# Designing a minibinder for the Mytilus sulfhydryl light chain

The starting design is a helical minibinder of 94 residues that rests against two neighboring surfaces of its target, the sulfhydryl light chain from Mytilus.

Starting design: SEEFRRRLRAARDFAEFKRRARDLSPEAREIAARKLRIVERLLELEERGEEPEDSEEVRRLLRELRRLREELAREMGYENESFLDFYRDNVNNQ

Target: MSHGKEDMRQFFQRLDTSGEGKVQVTELKAGIKTEFCQDLNDAAVINMFMGLDMDGDNMISEDEFLTQMCDKIDRKLAFTEKFKQMDADGSGFLSKDEIKTALQEIYQGDEDGIDSMCNDCDSNNDGKISCEEFLRHMK

Structure prediction before any mutation:
Amino acid sequence: MSHGKEDMRQFFQRLDTSGEGKVQVTELKAGIKTEFCQDLNDAAVINMFMGLDMDGDNMISEDEFLTQMCDKIDRKLAFTEKFKQMDADGSGFLSKDEIKTALQEIYQGDEDGIDSMCNDCDSNNDGKISCEEFLRHMK
Amino acid sequence: SEEFRRRLRAARDFAEFKRRARDLSPEAREIAARKLRIVERLLELEERGEEPEDSEEVRRLLRELRRLREELAREMGYENESFLDFYRDNVNNQ
Repeated sequence: MSHGKEDMRQFFQRLDTSGEGKVQVTELKAGIKTEFCQDLNDAAVINMFMGLDMDGDNMISEDEFLTQMCDKIDRKLAFTEKFKQMDADGSGFLSKDEIKTALQEIYQGDEDGIDSMCNDCDSNNDGKISCEEFLRHMK
Repeated sequence: SEEFRRRLRAARDFAEFKRRARDLSPEAREIAARKLRIVERLLELEERGEEPEDSEEVRRLLRELRRLREELAREMGYENESFLDFYRDNVNNQ
């Protein structure tokens, strides 16, 4: 199920049970339990919270949340669609060169960022990268 | 200022959450305890009217907090996009 920016804003507002416009770590843990019925251990919640807290002030603003969730989701969806178009034989893998081509359409003009992501992703050096493997490294 | 105090209280609460986390390594909990002591010192300085704009001691302690955040991330094996990955996996399953 795909969610738009307004849906993400409403999701943030449900996490922000205090109504202060900022989400703290306890609210994130409670929100994960409420929205996904998962009681994650504290180390996992800490890891997730640190990734959302862009400026390190120990609170997640709505703007930080939307930036992390909407911009990144949009880029990952676009990559997935392009990956499927380029994977003509349905193998589930593309070469590093094919990945670079897909990224050029998404990150227009950022050749250094594209090269960096591609170089970071080749975990087994066989020159073939699955969609899900690359998505985990995508910025 | 009220905003600086609010940020310091959030830092204290997060450090306490980490210090109490049962599933962190003793090393990670020790880093969290060090952060908590620094935040408590910062709250004392803020109560005396010291702010980042006019106190080198406040700025020094804030730099040490940033360093300790990086150290904790390394100790825990931090994954920068873990919530986004979690959300994507769980929304698609619902």

Binder helix 1 lays Phe14 and Phe17 across target Val25 and Ile46, with helix 3 alongside. Binder helix 4 sets Phe83, Phe86 and Tyr87 into a hydrophobic patch that includes target Ile32, Phe36, Met48 and Met69.

All structures and binding effects here are predicted by a model, not measured in a laboratory. Each mutant alters the binder and is compared with the working design, the best so far.

## p.Phe17Tyr/p.Asn92Ile

Q: Binder Phe17 touches target Val25, Thr26, Lys29, Asp42 and Ile46, while binder Asn92 grazes target Met1. What do tyrosine and isoleucine bring?

A: The mutant ranks about the same and is set aside. Binder Tyr17 trades target Lys29 for a hydrogen bond to target Asp42, and the isoleucine meets target His3. Gains and losses may cancel.

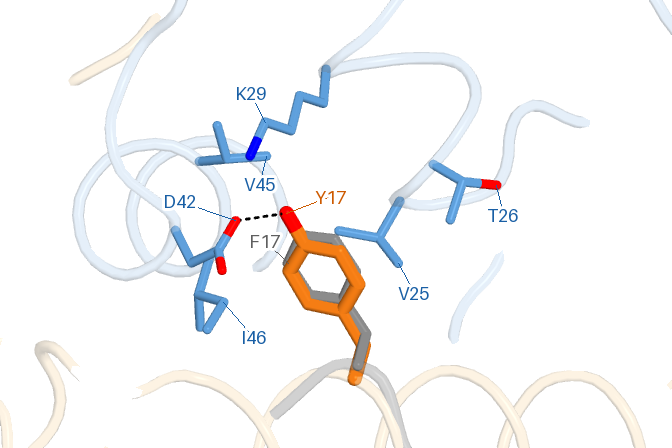
p.Phe17Tyr near target Lys29 and Asp42, with the old side chain gray, the new one orange and target residues blue. Only one of the repeated predictions is pictured each time, with dashes for its possible hydrogen bonds; the text follows the consensus of the predictions, so the two can differ.

## p.Asp23Trp/p.Gln94Lys

Q: Binder Asp23 hydrogen-bonds to target Asn41 and the backbone of target Asp42 and Ala43; binder Gln94 brushes target Glu35 and Phe36. How do tryptophan and lysine fare?

A: They are computed to be unfavorable. The lysine bonds to the backbone of target Glu35, but the tryptophan merely rests on target Asn41. Losing the aspartate's hydrogen bonds is a plausible cost.

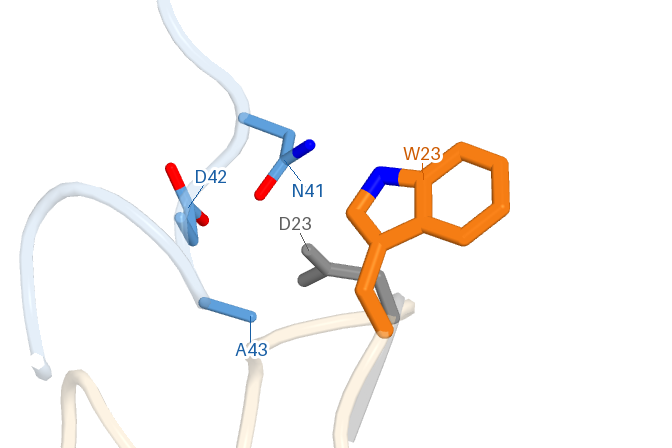
p.Asp23Trp beside target Asn41, Asp42 and Ala43.

## p.Glu81Gln/p.Leu84Ala/p.Asn92Ile

Q: Binder Glu81 forms salt bridges with target Lys72 and Lys76, binder Leu84 contacts target Met69 and Ile73, and binder Asn92 grazes target Met1. What if all three change?

A: Predicted affinity holds level, and the working design stays. New contacts with target Asn47, His3 and Ile73 may offset the lost bridges and leucine packing.

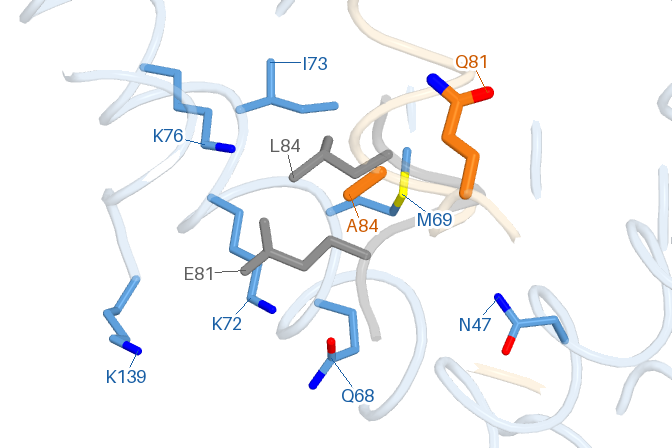
p.Glu81Gln/p.Leu84Ala near target Asn47, Met69 and Lys72.

## p.Phe83Leu/p.Leu84Ala/p.Arg88Tyr

Q: In binder helix 4, Phe83 sits in the hydrophobic patch, Leu84 touches target Met69 and Ile73, and binder Arg88 has no steady partner. What follows from two smaller residues and a tyrosine?

A: This mutant ranks better and becomes the working design. The tyrosine lies against target Lys76, Leu77 and Leu135 and hydrogen-bonds to target Thr80, while binder Asp85 gains a salt bridge to target Lys72. The wider footprint probably helps, though this comparison cannot separate the mutations.

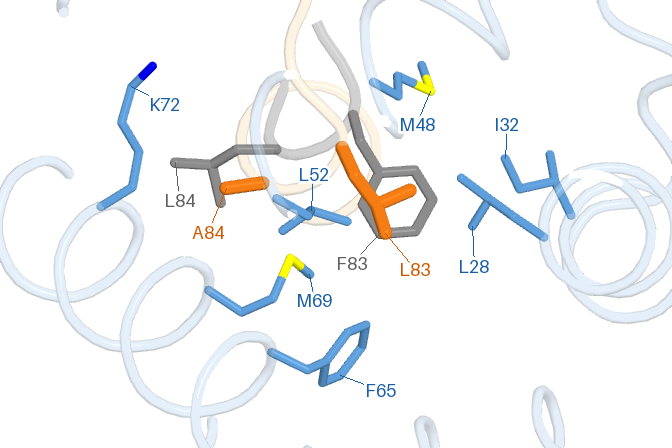
p.Phe83Leu/p.Leu84Ala among target Ile32, Met48, Met69 and Lys72.

## p.Asp13Glu/p.Asn92Ile

Q: Binder Asp13 skims target Gln24, and binder Asn92 now hydrogen-bonds to target His3. What do a longer acid and a nonpolar residue do?

A: Together they are expected to enhance affinity, and both are kept. The glutamate makes only glancing contact, while the isoleucine reaches target His3 and Ile73. That packing may help, although earlier mutants carrying this isoleucine show no gain.

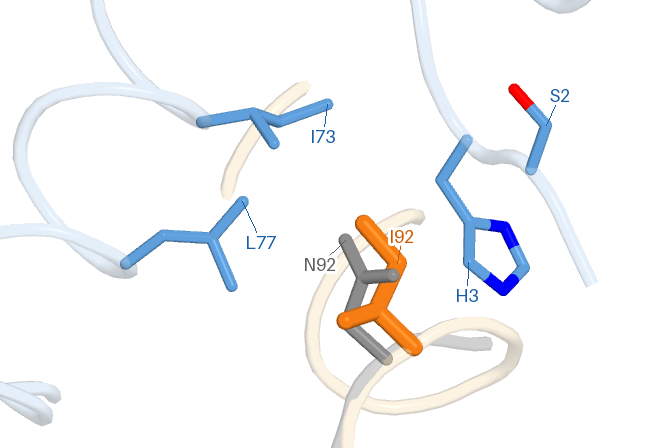
p.Asn92Ile near target His3 and Ile73.

## p.Leu72Phe

Q: Leu72, in binder helix 3, leans on target Met50. How does an aromatic ring compare?

A: The mutation is computed to be favorable and joins the working design. Phenylalanine spans target Ile46 and Met50, probably burying more nonpolar surface.

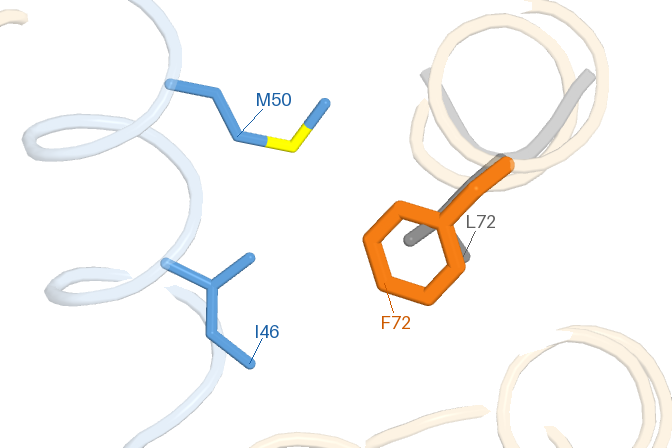
p.Leu72Phe beside target Ile46 and Met50.

## p.Asn80Ser

Q: Binder loop residue Asn80 rests against target Asn47 and hydrogen-bonds to it. Does shortening it matter?

A: The ranking hardly moves, so asparagine stays. Serine keeps the hydrogen bond, which may be enough here.

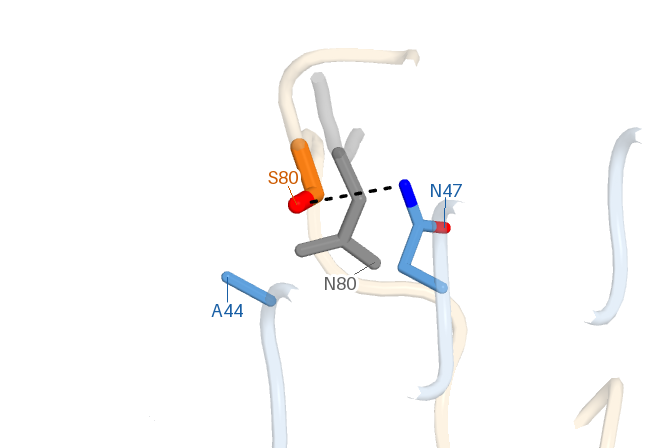
p.Asn80Ser near target Ala44 and Asn47.

## p.Phe17Ile/p.Asp23Leu/p.Leu24Lys

Q: Binder Phe17 covers target Val25, Lys29, Asp42 and Ile46; binder Asp23 and Leu24 together hold target Asn41, Ala43 and Ile46. What does replacing them do?

A: It is expected to reduce affinity greatly. The isoleucine misses target Lys29, the bond to target Ala43's backbone disappears, and the lysine finds no stable partner. The binder loop probably loses much of its grip.

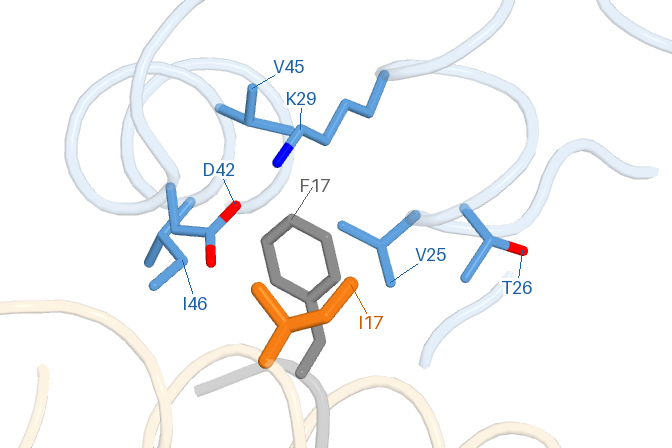
p.Phe17Ile near target Val25, Lys29 and Ile46.

## p.Ala21Ile/p.Tyr88Met

Q: Binder Ala21 touches target Asp42, and binder Tyr88 contacts target Lys76, Leu77, Thr80 and Leu135. How do isoleucine and methionine serve?

A: The mutant ranks far worse. Methionine gains target Ile73 but loses target Thr80 and Leu135. Isoleucine adds target Ile46, while nearby binder Asp23 slips off target Asn41. Either the missing tyrosine or a crowded loop could be responsible.

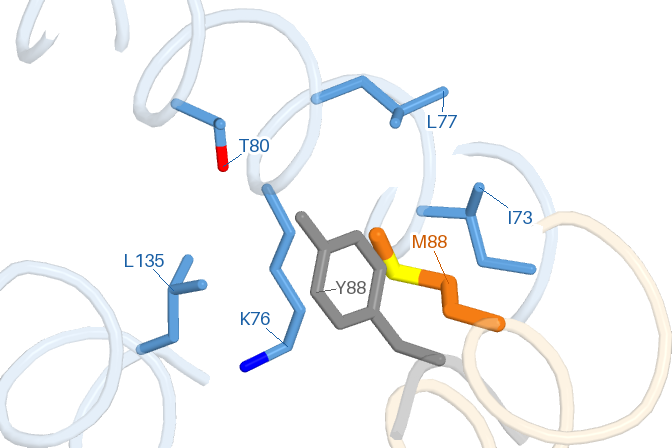
p.Tyr88Met near target Leu77, Thr80 and Leu135.

## p.Leu83Phe

Q: Binder Leu83 nestles among target Ile32, Met48, Leu52, Phe65 and Met69. What if phenylalanine returns?

A: The reversal ranks worse, even though the ring also reaches target Phe11 and Leu28. The contacts do not explain this; leucine may simply fit with less strain.

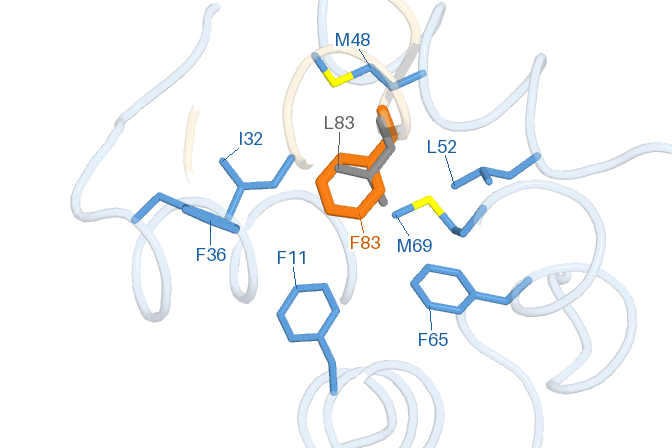
p.Leu83Phe among target Phe11, Ile32, Met48 and Phe65.

## p.Glu13Leu/p.Phe17Val/p.Met76Asn

Q: Binder Glu13 now hydrogen-bonds to target Thr26, binder Phe17 covers the patch around target Val25, and binder Met76 touches target Ala43 and Ile46. What comes of changing all three?

A: The result is computed to be roughly neutral, and none is kept. Valine covers less, but leucine meets target Gln24 and Thr26 and asparagine bonds to target Asn47, perhaps compensating.

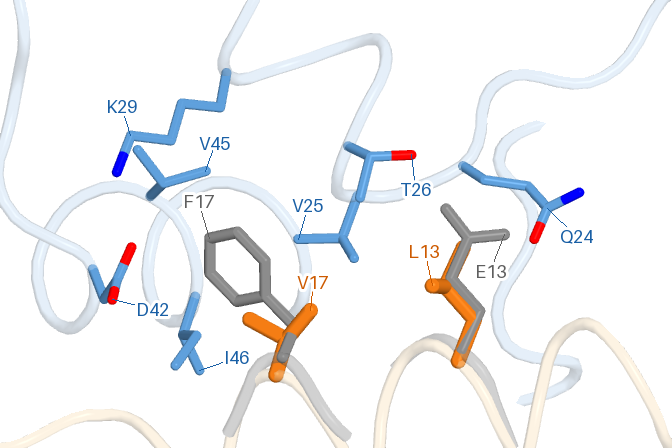
p.Glu13Leu/p.Phe17Val near target Gln24, Val25, Thr26 and Ile46.

## p.Glu13Ser/p.Lys18Ala/p.Tyr88Phe

Q: Binder Glu13 and Tyr88 hydrogen-bond to target Thr26 and Thr80, respectively, and binder Lys18 touches target Ile46. What happens when each is trimmed?

A: Little change in affinity is expected, and the working design stands. Serine bonds to target Gln24, alanine scarcely reaches target Ile46, and phenylalanine preserves the tyrosine's packing. The ring therefore seems more important than its hydroxyl.

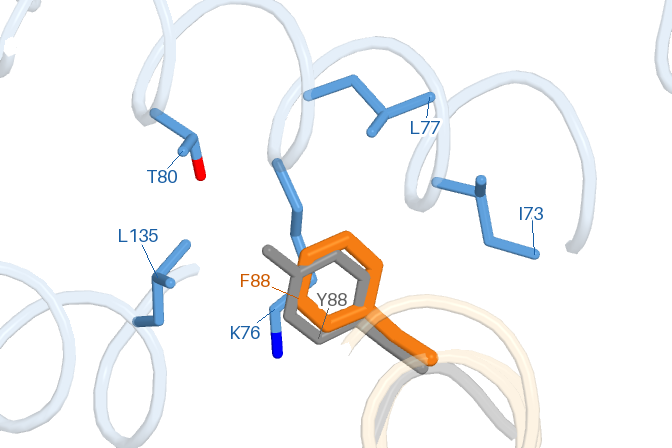
p.Tyr88Phe near target Lys76, Leu77, Thr80 and Leu135.

## p.Phe14Arg/p.Phe17Tyr/p.Lys18Met

Q: Binder Phe14, Phe17 and Lys18 all touch target Ile46, and the first also meets target Val25, Phe49, Met50 and Asn58. How does a recast helix face perform?

A: It is computed to be strongly unfavorable. Arginine forms a salt bridge with target Asp53 but leaves target Ile46 and Met50, while the other two positions keep their partners. A charge on this nonpolar patch is the likeliest cause, though it is not tested alone.

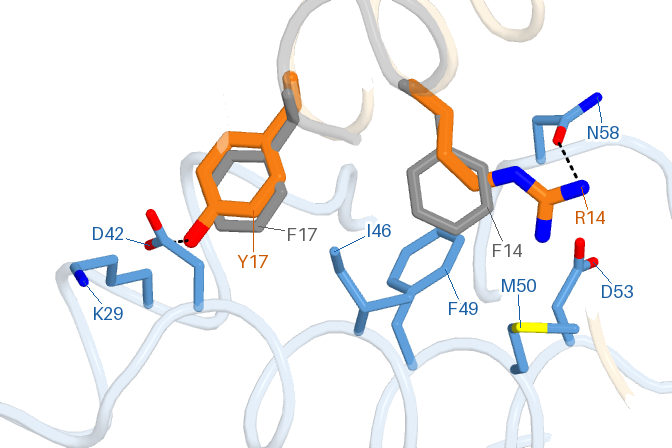
p.Phe14Arg/p.Phe17Tyr near target Asp42, Ile46, Met50 and Asp53.

## p.Ala84Leu

Q: Binder Ala84 sits against target Met69 and Lys72. What does restoring leucine do?

A: This single mutation ranks far worse. Leucine adds target Ile73 and Lys76, but binder Leu83 loses target Phe65 and binder Asp85 loses its bridge to target Lys72. The extra bulk probably unseats the helix in this design.

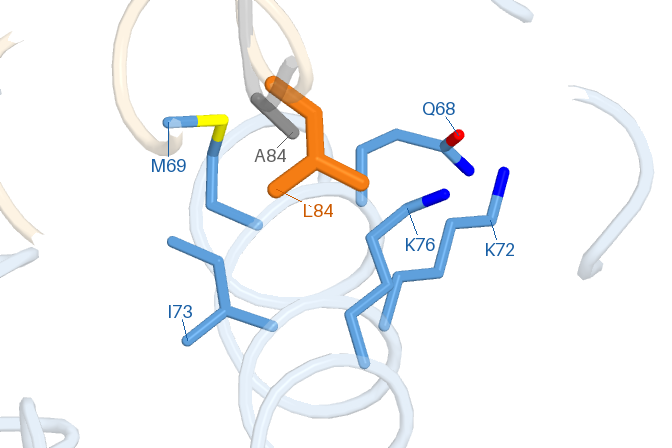
p.Ala84Leu against target Met69, Lys72, Ile73 and Lys76.

## p.Lys18Arg/p.Ala21Leu/p.Arg69Tyr

Q: Binder Lys18 touches target Ile46, binder Ala21 touches target Asp42, and binder Arg69 pairs with target Asp53. Where do these replacements lead?

A: They are expected to reduce affinity sharply. The new arginine makes only faint contact, and tyrosine packs without the salt bridge. Leucine reaches target Ile46 as binder Asp23 loses its bond to target Ala43. Lost charge pairing and loop crowding are both plausible causes.

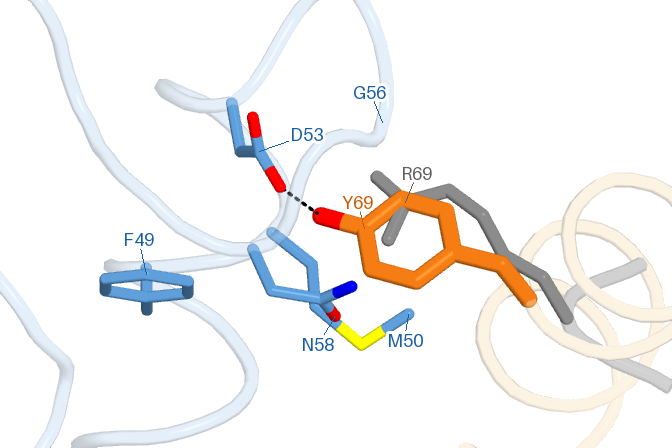
p.Arg69Tyr near target Met50, Asp53 and Gly56.

## p.Ala10Asp

Q: Binder Ala10 rests on target Asn58 and Met59. How is an acid received?

A: It ranks about level, so alanine stays. Aspartate exchanges that packing for a hydrogen bond to target Gln24, apparently an even trade.

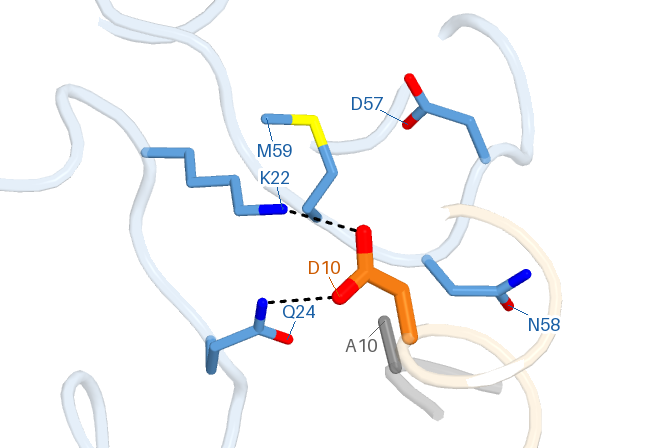
p.Ala10Asp near target Gln24, Asn58 and Met59.

## p.Ala11Ile/p.Asn80Met/p.Ala84Val

Q: Binder Ala11 grazes target Asn58, binder Asn80 bonds to target Asn47, and binder Ala84 meets target Met69 and Lys72. What do larger nonpolar residues do?

A: The mutant ranks far worse. Isoleucine makes little contact, and methionine loses the hydrogen bond. Valine adds target Lys76, but binder Asp85 again parts from target Lys72, suggesting that bulk at binder position 84 contributes.

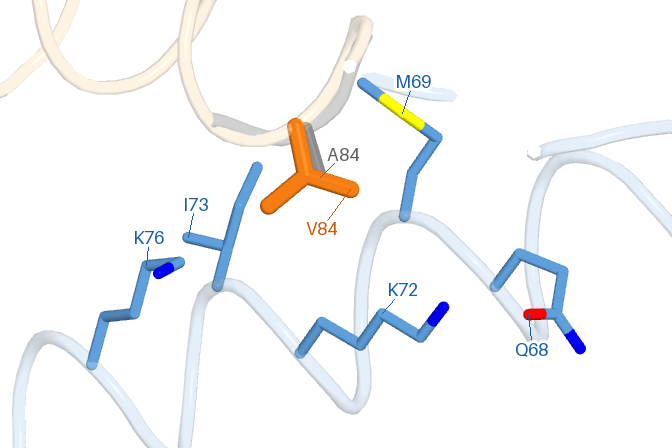
p.Ala84Val against target Met69, Lys72 and Lys76.

## The final design and what the target wants

The best design carries p.Asp13Glu/p.Leu72Phe/p.Phe83Leu/p.Leu84Ala/p.Arg88Tyr/p.Asn92Ile. It ranks far better than the start, and its interface is predicted with confidence.

Final sequence: SEEFRRRLRAAREFAEFKRRARDLSPEAREIAARKLRIVERLLELEERGEEPEDSEEVRRLLRELRRLREEFAREMGYENESLADFYYDNVINQ

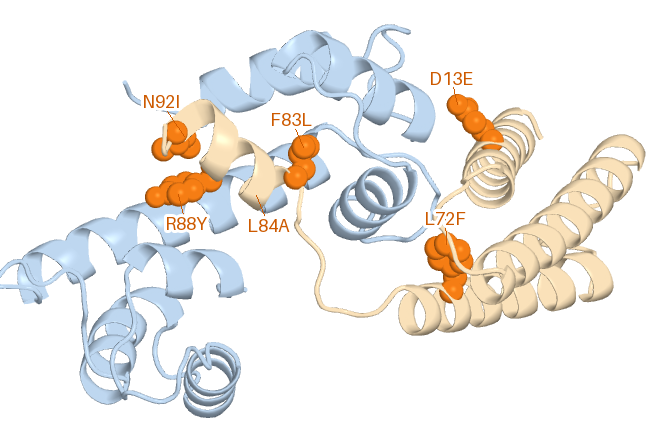
The final complex, with the target pale blue, the binder pale orange and side chains that differ from the start as orange spheres.

The predictions favor two hydrophobic anchors. In one, binder Phe14, Phe17 and Phe72 cover target Val25, Ile46 and Met50. In the other, binder helix 4 presents Phe86 and Tyr87, with leucine preferred over phenylalanine at 83 and a small alanine at 84. An aromatic ring at 88 and isoleucine at 92 also appear useful, though neither is tested alone.

Around these anchors, the predictions favor keeping the polar contacts of binder Asp23, Arg69 and Asp85, while binder positions 10, 13, 17 and 80 tolerate some variation. They argue most directly against bulk at binder position 84 and, from combined mutations, against charge at 14 or 24 and large residues at 21. A side chain that reaches more of the target can still rank worse, especially when its neighbors lose their hold.